The target is cytidine deaminase from Synergistota, an enzyme that converts cytidine to uridine. The site centres on a charged helix near its N-terminus, with neighbouring strands and loops.

Target sequence: MNWPHSVTPEALLKKAREAQQAAYVPYSRFPVGAALLTAEGTVILGCNVENASYGLSICAERNALTTAVALGERHFVAIAVVGRHGEPCLPCGACRQFMAEFNAAFFVVLEEGTESLLYRLDLDLLPHPFVLEGAFPLEA

Starting antibody Fv: VH: QVQLQESGPGLVKPSQTLSLTCSFSGFSRSPSQLDFGWIRQPSGKGLEWLAHISGSGFKYYNPSLKSRLTISKDTSKNQVSLKITSVTAADTAVYFCAHEGIETGASDYWGQGTLVTVSS VL: DIQMTQSTSSLSASVGDRVTITCRASQSIGKELNWYQQKPGKAVKLLIYYAKYLQSGVPSRFSGSGSGTDYTLTISSLQQEDFATYFCQQDTVTTSTFGQGTKLEIK

Here is the predicted structure of the unmutated complex.
Amino acid sequence: MNWPHSVTPEALLKKAREAQQAAYVPYSRFPVGAALLTAEGTVILGCNVENASYGLSICAERNALTTAVALGERHFVAIAVVGRHGEPCLPCGACRQFMAEFNAAFFVVLEEGTESLLYRLDLDLLPHPFVLEGAFPLEA
Amino acid sequence: QVQLQESGPGLVKPSQTLSLTCSFSGFSRSPSQLDFGWIRQPSGKGLEWLAHISGSGFKYYNPSLKSRLTISKDTSKNQVSLKITSVTAADTAVYFCAHEGIETGASDYWGQGTLVTVSS
Amino acid sequence: DIQMTQSTSSLSASVGDRVTITCRASQSIGKELNWYQQKPGKAVKLLIYYAKYLQSGVPSRFSGSGSGTDYTLTISSLQQEDFATYFCQQDTVTTSTFGQGTKLEIK
Repeated sequence: MNWPHSVTPEALLKKAREAQQAAYVPYSRFPVGAALLTAEGTVILGCNVENASYGLSICAERNALTTAVALGERHFVAIAVVGRHGEPCLPCGACRQFMAEFNAAFFVVLEEGTESLLYRLDLDLLPHPFVLEGAFPLEA
Repeated sequence: QVQLQESGPGLVKPSQTLSLTCSFSGFSRSPSQLDFGWIRQPSGKGLEWLAHISGSGFKYYNPSLKSRLTISKDTSKNQVSLKITSVTAADTAVYFCAHEGIETGASDYWGQGTLVTVSS
Repeated sequence: DIQMTQSTSSLSASVGDRVTITCRASQSIGKELNWYQQKPGKAVKLLIYYAKYLQSGVPSRFSGSGSGTDYTLTISSLQQEDFATYFCQQDTVTTSTFGQGTKLEIK
């Protein structure tokens, strides 16, 4: 896979680590950080925000995406997600579907050991997202 | 061209609060996308990282100094500030501000530094 | 806390020499290892980021390598303007630590 931007996967992971430090995780004690990259090069941070009613918790990816939308951003190319140092922090199914709304071909950057691990949403994580019109997103 | 310039009091008495300001200019990114840090260097010694502030306002501090440090950024004035409370002679150093580049993940532009002496 | 050690505080060399400066981390670190050059009266200059990438405007005679706990900065053919103090830095986002510095002097 060819990375499409001057902001490198490593740089995006570092920004996700910054976001992770702000996480509100009193129940699980498992902070997650996300760094969302727009086509224009803006980086928007998100972190998980837990609630005692776990169904109300917001994942780092959705926190970043909702923040970006509120700021007027719409064209996203990549997201980095971090949890336990050196281990891939895969987005949950809800977050994969949420990302697919904006770009079925998202680059997803994860940490594996000391290296970056790069996935495509449409190829690796969610090849068949839910769509209302019975068609799968095919823009990639 | 990117410019960073520190300013500070020069001389501070023990137990007082040291206040430093860094004026920045020449960046093409929005101020909300600019990260900055503070680093100091005692005479004849190495560099000591003090604090980092992200464009979004996240703040990180050297753990050994955390209770004494406050970093802030005023985007309307293009300034980053650092305060160090309860200073001692050990706080005598040249103080640098630096921009933390997104592409590099490192301190890619530094000011020239400002000397602060803590003396009775 | 991660400690960074540059065991050589001063190194003498001649113009044209190949020079290697070492930096050791107290525990394995990722790619987040940077190298800086400091000269009296000048702003500190970033040379190498993520252990091996050359900062824009830095001559190609500078290179970085290493992994885990051991990292090196190499100057392949030393020039007059390269006599300076060199610092490594690890940067884990939440904290950052510099090595003690290695002063490169004219022999």

Numbering is sequential along each chain. Binder residues are marked heavy or light, and all others belong to the target. Every structure and outcome here is a computed prediction, untested by experiment.

At the start, salt bridges join heavy Asp35 to target Lys15 and light Asp91 to target Lys14.

## Candidate 1

Problem: Is combining heavy Phe58 to Lys, heavy Gly105 to Pro and light Lys31 to Ile harmful or helpful to the complex?

Solution: Very harmful, by prediction. Originally, heavy Phe58 rests on Ala22 and Leu45, the heavy Gly105 backbone hydrogen-bonds to Lys14, and light Lys31 pairs with Glu10 and Glu115. The variant cannot be placed reliably, and no single mutation can be blamed.

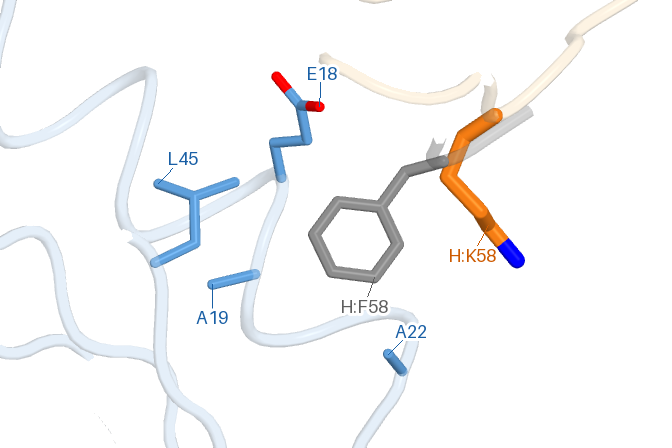
Heavy Phe58 to Lys near Ala22 and Leu45, with the old side chain gray, the new orange and target residues blue. Throughout, dashed lines are the polar contacts of just the one model drawn; only those that persist from model to model count as bonds in the text.

## Candidate 2

Problem: What does heavy Tyr60 to Leu do to affinity?

Solution: It leaves predicted affinity about the same, so the starting design stays. Packing shifts from Glu18 to Gln21, while heavy His52 picks up Glu18, perhaps compensating.

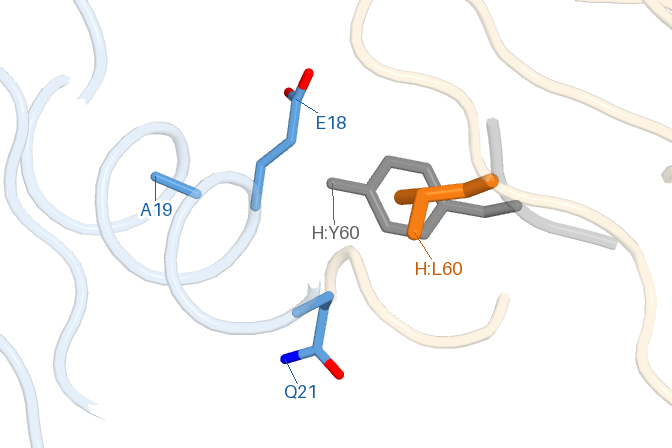
Heavy Tyr60 to Leu near Glu18 and Gln21.

## Candidate 3

Problem: Could heavy Ser54 to Trp give a tighter hold?

Solution: No, the predicted hold is looser. Serine only grazes Lys15 and Glu18, whereas tryptophan lies against Lys14 and Glu18. However, backbone hydrogen bonds to Gly41 and Val43 disappear elsewhere, suggesting that the bulky ring displaces the binder.

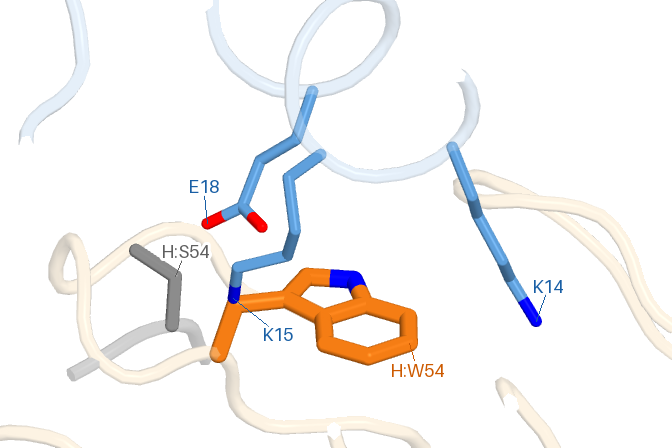
Heavy Ser54 to Trp near Lys14, Lys15 and Glu18.

## Candidate 4

Problem: Good or bad for binding: heavy Asp35 to Arg?

Solution: Very bad, as modelled. Aspartate pairs with Lys15, despite the like charge of nearby Glu18. Arginine yields no dependable binding position, plausibly because attraction to Lys15 becomes repulsion.

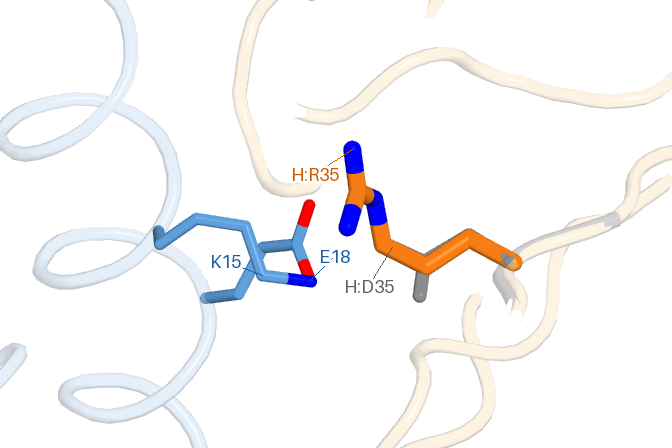
Heavy Asp35 to Arg, laid onto the earlier pose, near Lys15 and Glu18.

## Candidate 5

Problem: Would heavy Ser56 to Tyr bind less well than the running best?

Solution: No, it is predicted to bind better, and becomes the running best. Serine scarcely reaches Leu45. Tyrosine packs against it and hydrogen-bonds to the Val43 backbone, so a long ring with a polar tip seems to suit this strand.

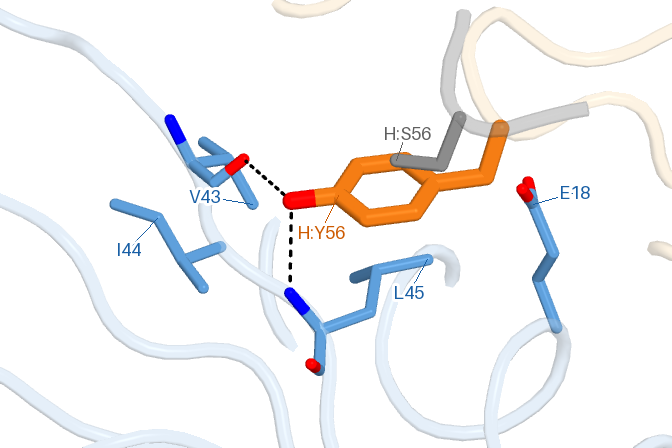
Heavy Ser56 to Tyr near Val43 and Leu45.

## Candidate 6

Problem: Do heavy Arg29 to Leu, heavy Tyr56 to Ser and heavy Glu103 to Asp together help or harm the complex?

Solution: They greatly harm the modelled complex. Heavy position 29 loses its bond to the Gly41 backbone, heavy 56 trades Val43 and Leu45 for a hydrogen bond to Glu18, and heavy 103 keeps Val7 but loses Ser6. Removing the tyrosine probably contributes, given candidate 5.

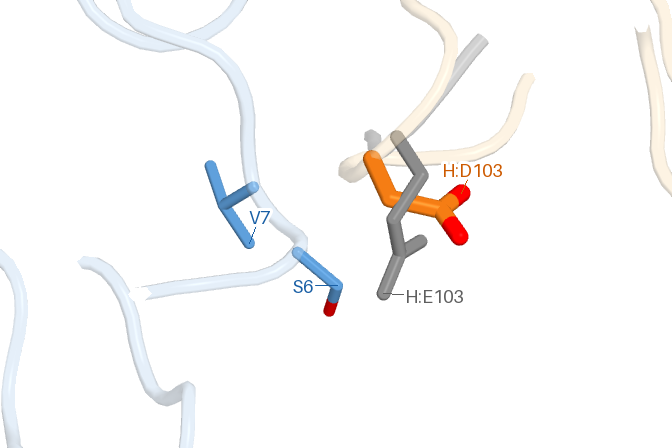
Heavy Glu103 to Asp near Ser6 and Val7.

## Candidate 7

Problem: What does heavy Tyr56 to Asn do to affinity?

Solution: It reduces predicted affinity, so tyrosine stays. Asparagine still touches Leu45 but loses the Val43 backbone bond, probably for lack of reach.

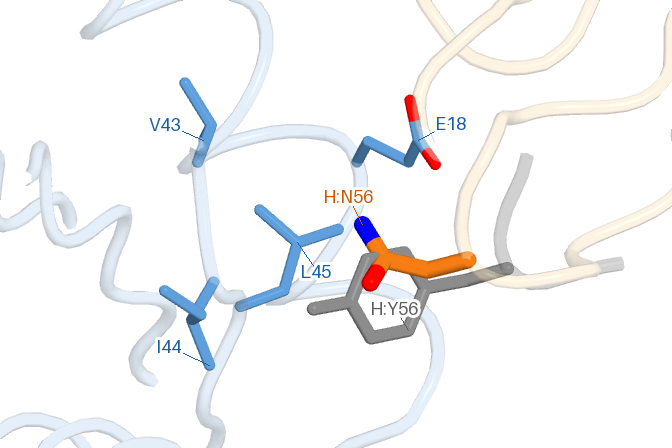
Heavy Tyr56 to Asn near Val43 and Leu45.

## Candidate 8

Problem: Could heavy Ser54 to His tighten the hold?

Solution: No, a much looser hold is predicted. In the running best, this serine hydrogen-bonds to Glu18. With histidine the binder's placement is uncertain, and as with tryptophan, a ring may be too large here.

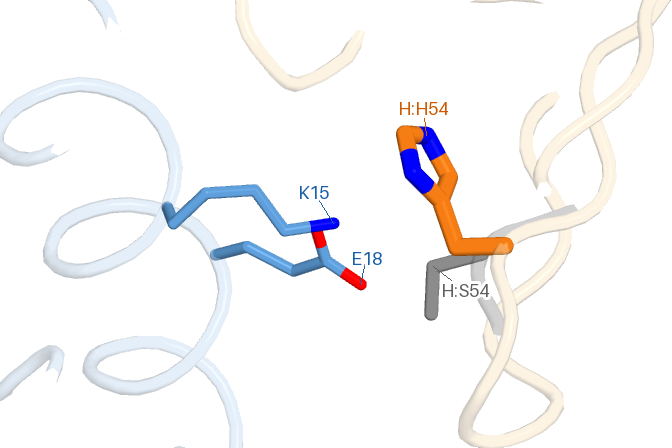
Heavy Ser54 to His near Lys15 and Glu18.

## Candidate 9

Problem: Good or bad for binding: heavy Glu103 to Asn?

Solution: Good, by prediction, and it is carried forward. Glutamate merely rests against Ser6 and Val7. Asparagine hydrogen-bonds to the backbones of Ser6 and Thr8 and to the Thr8 side chain. Its amide can both donate and accept hydrogen bonds, which may outweigh some packing lost elsewhere.

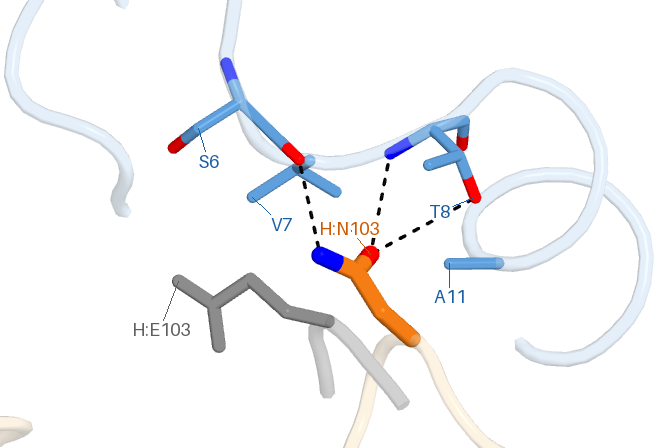
Heavy Glu103 to Asn near Ser6, Val7 and Thr8.

## Candidate 10

Problem: Would a variant with heavy Phe58 to Arg, light Lys31 to Leu and light Glu32 to Tyr bind less well than the running best?

Solution: No, better binding is predicted, and all three are kept. Heavy Arg58 gives up Ala22 and Leu45 but hydrogen-bonds to the Glu18 backbone. Light Leu31 exchanges polar links to Thr114 and Glu115 for packing against Glu10, Glu111 and Thr114. Where glutamate only brushed Lys14, light Tyr32 nestles against Lys14, Arg17, His85 and Glu111, hydrogen-bonding to the last. The individual contributions cannot be separated.

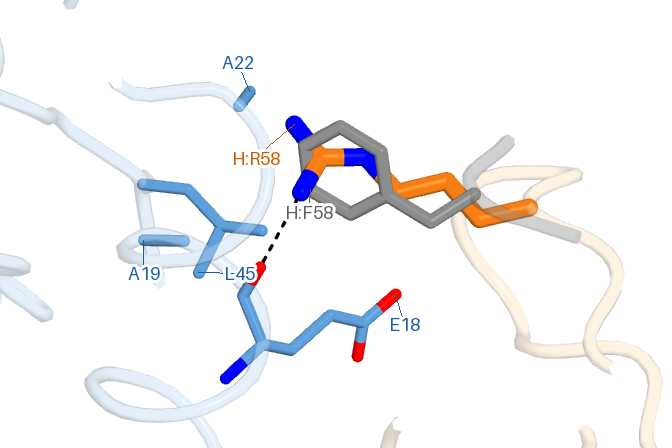
Heavy Phe58 to Arg near Glu18, Ala22 and Leu45.

## Candidate 11

Problem: Is heavy Gly105 to Asp harmful or helpful?

Solution: Very harmful to predicted binding. Glycine's backbone hydrogen-bonds to Lys14, while the variant finds no convincing fit. There may be no room for a side chain, which would also fit the proline in candidate 1.

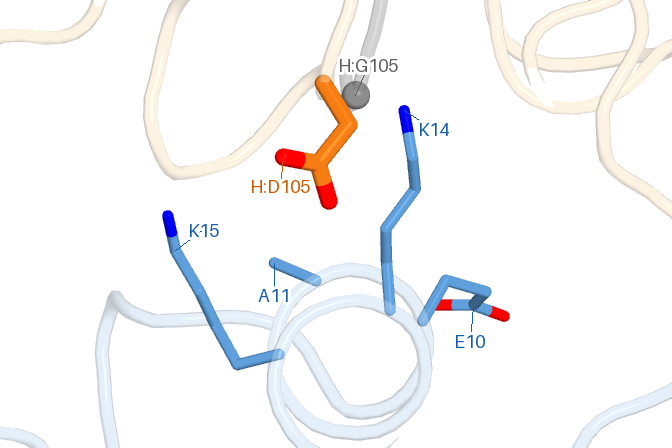
Heavy Gly105 to Asp near Glu10, Ala11 and Lys14.

## Candidate 12

Problem: What do heavy Ser54 to Asp, light Leu31 to Asn and light Tyr53 to Gln do to affinity?

Solution: They sharply reduce predicted affinity. Beforehand, heavy Ser54 bonds to Glu18 and both light residues contact Glu10; the new contacts are unresolved. Aspartate might repel Glu18, but its effect is not isolated.

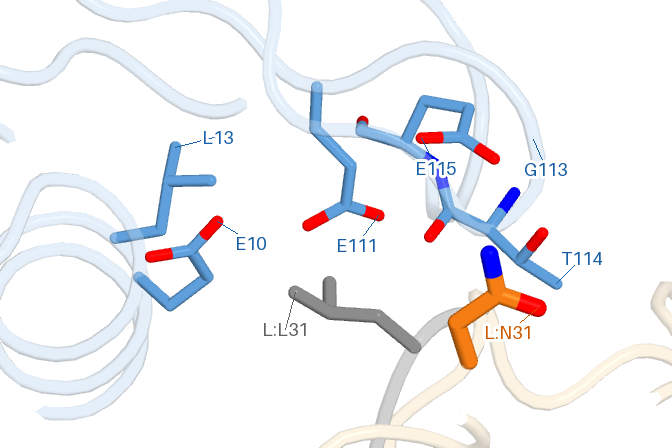
Light Leu31 to Asn, laid onto the earlier pose, near Glu10, Glu111 and Thr114.

## Candidate 13

Problem: Could light Ile29 to Met give a tighter hold?

Solution: No, the computed hold is far looser. A marginal contact with His85 becomes a hydrogen bond from the methionine backbone, but light Tyr32 loses packing against His85 and Glu111, and light Tyr50 against Lys14. The mutation may reshape the loop.

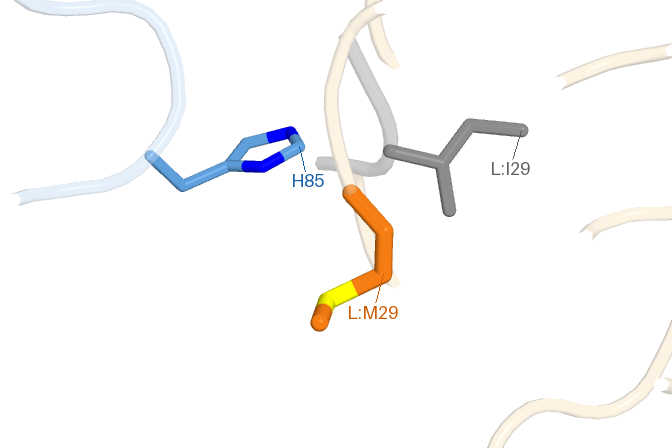
Light Ile29 to Met near His85.

## Candidate 14

Problem: Good or bad for binding: heavy Arg58 to Leu, heavy Tyr60 to Asp and heavy Asn103 to Arg?

Solution: Very bad, by prediction. The side chains that bond to the backbones of Glu18, Ser6 and Thr8 are replaced, and an acid arrives near Glu18. No trustworthy arrangement emerges, so the cause stays open.

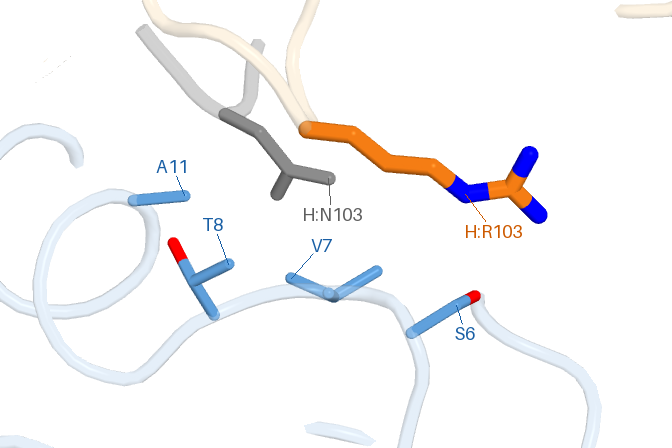
Heavy Asn103 to Arg near Ser6 and Thr8.

## What the target wants

Candidate 10 is the overall best, predicted to bind far better than the start, with a confidently modelled interface. It carries heavy Tyr56, heavy Arg58, heavy Asn103, light Leu31 and light Tyr32.

Final sequence: VH: QVQLQESGPGLVKPSQTLSLTCSFSGFSRSPSQLDFGWIRQPSGKGLEWLAHISGYGRKYYNPSLKSRLTISKDTSKNQVSLKITSVTAADTAVYFCAHEGINTGASDYWGQGTLVTVSS VL: DIQMTQSTSSLSASVGDRVTITCRASQSIGLYLNWYQQKPGKAVKLLIYYAKYLQSGVPSRFSGSGSGTDYTLTISSLQQEDFATYFCQQDTVTTSTFGQGTKLEIK

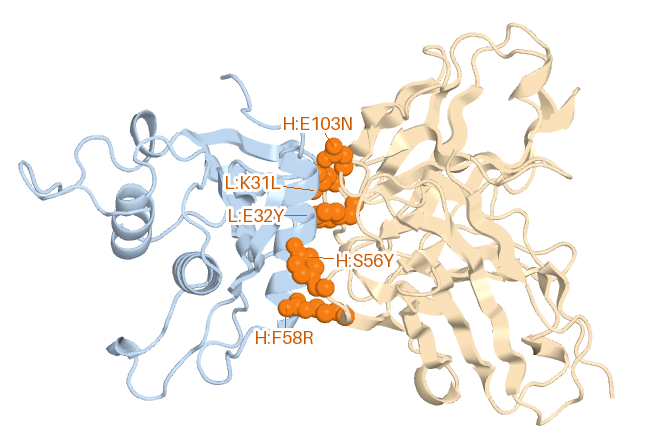
The final complex, target pale blue and binder pale orange, with changed side chains as orange spheres.

The predictions favor acids facing the helix lysines: heavy Asp35 at Lys15, and heavy Glu100 and light Asp91 at Lys14, though the latter two are never varied. They also favor side chains that reach exposed target backbone, namely tyrosine at heavy 56 and asparagine at heavy 103. Arginine at heavy 58, leucine at light 31 and tyrosine at light 32 are favored as a set.

Close to the helix, they favor keeping heavy Ser54 and heavy Gly105 small. They disfavor a positive charge at heavy 35 and methionine in place of light Ile29, a residue that appears to matter despite hardly meeting the target.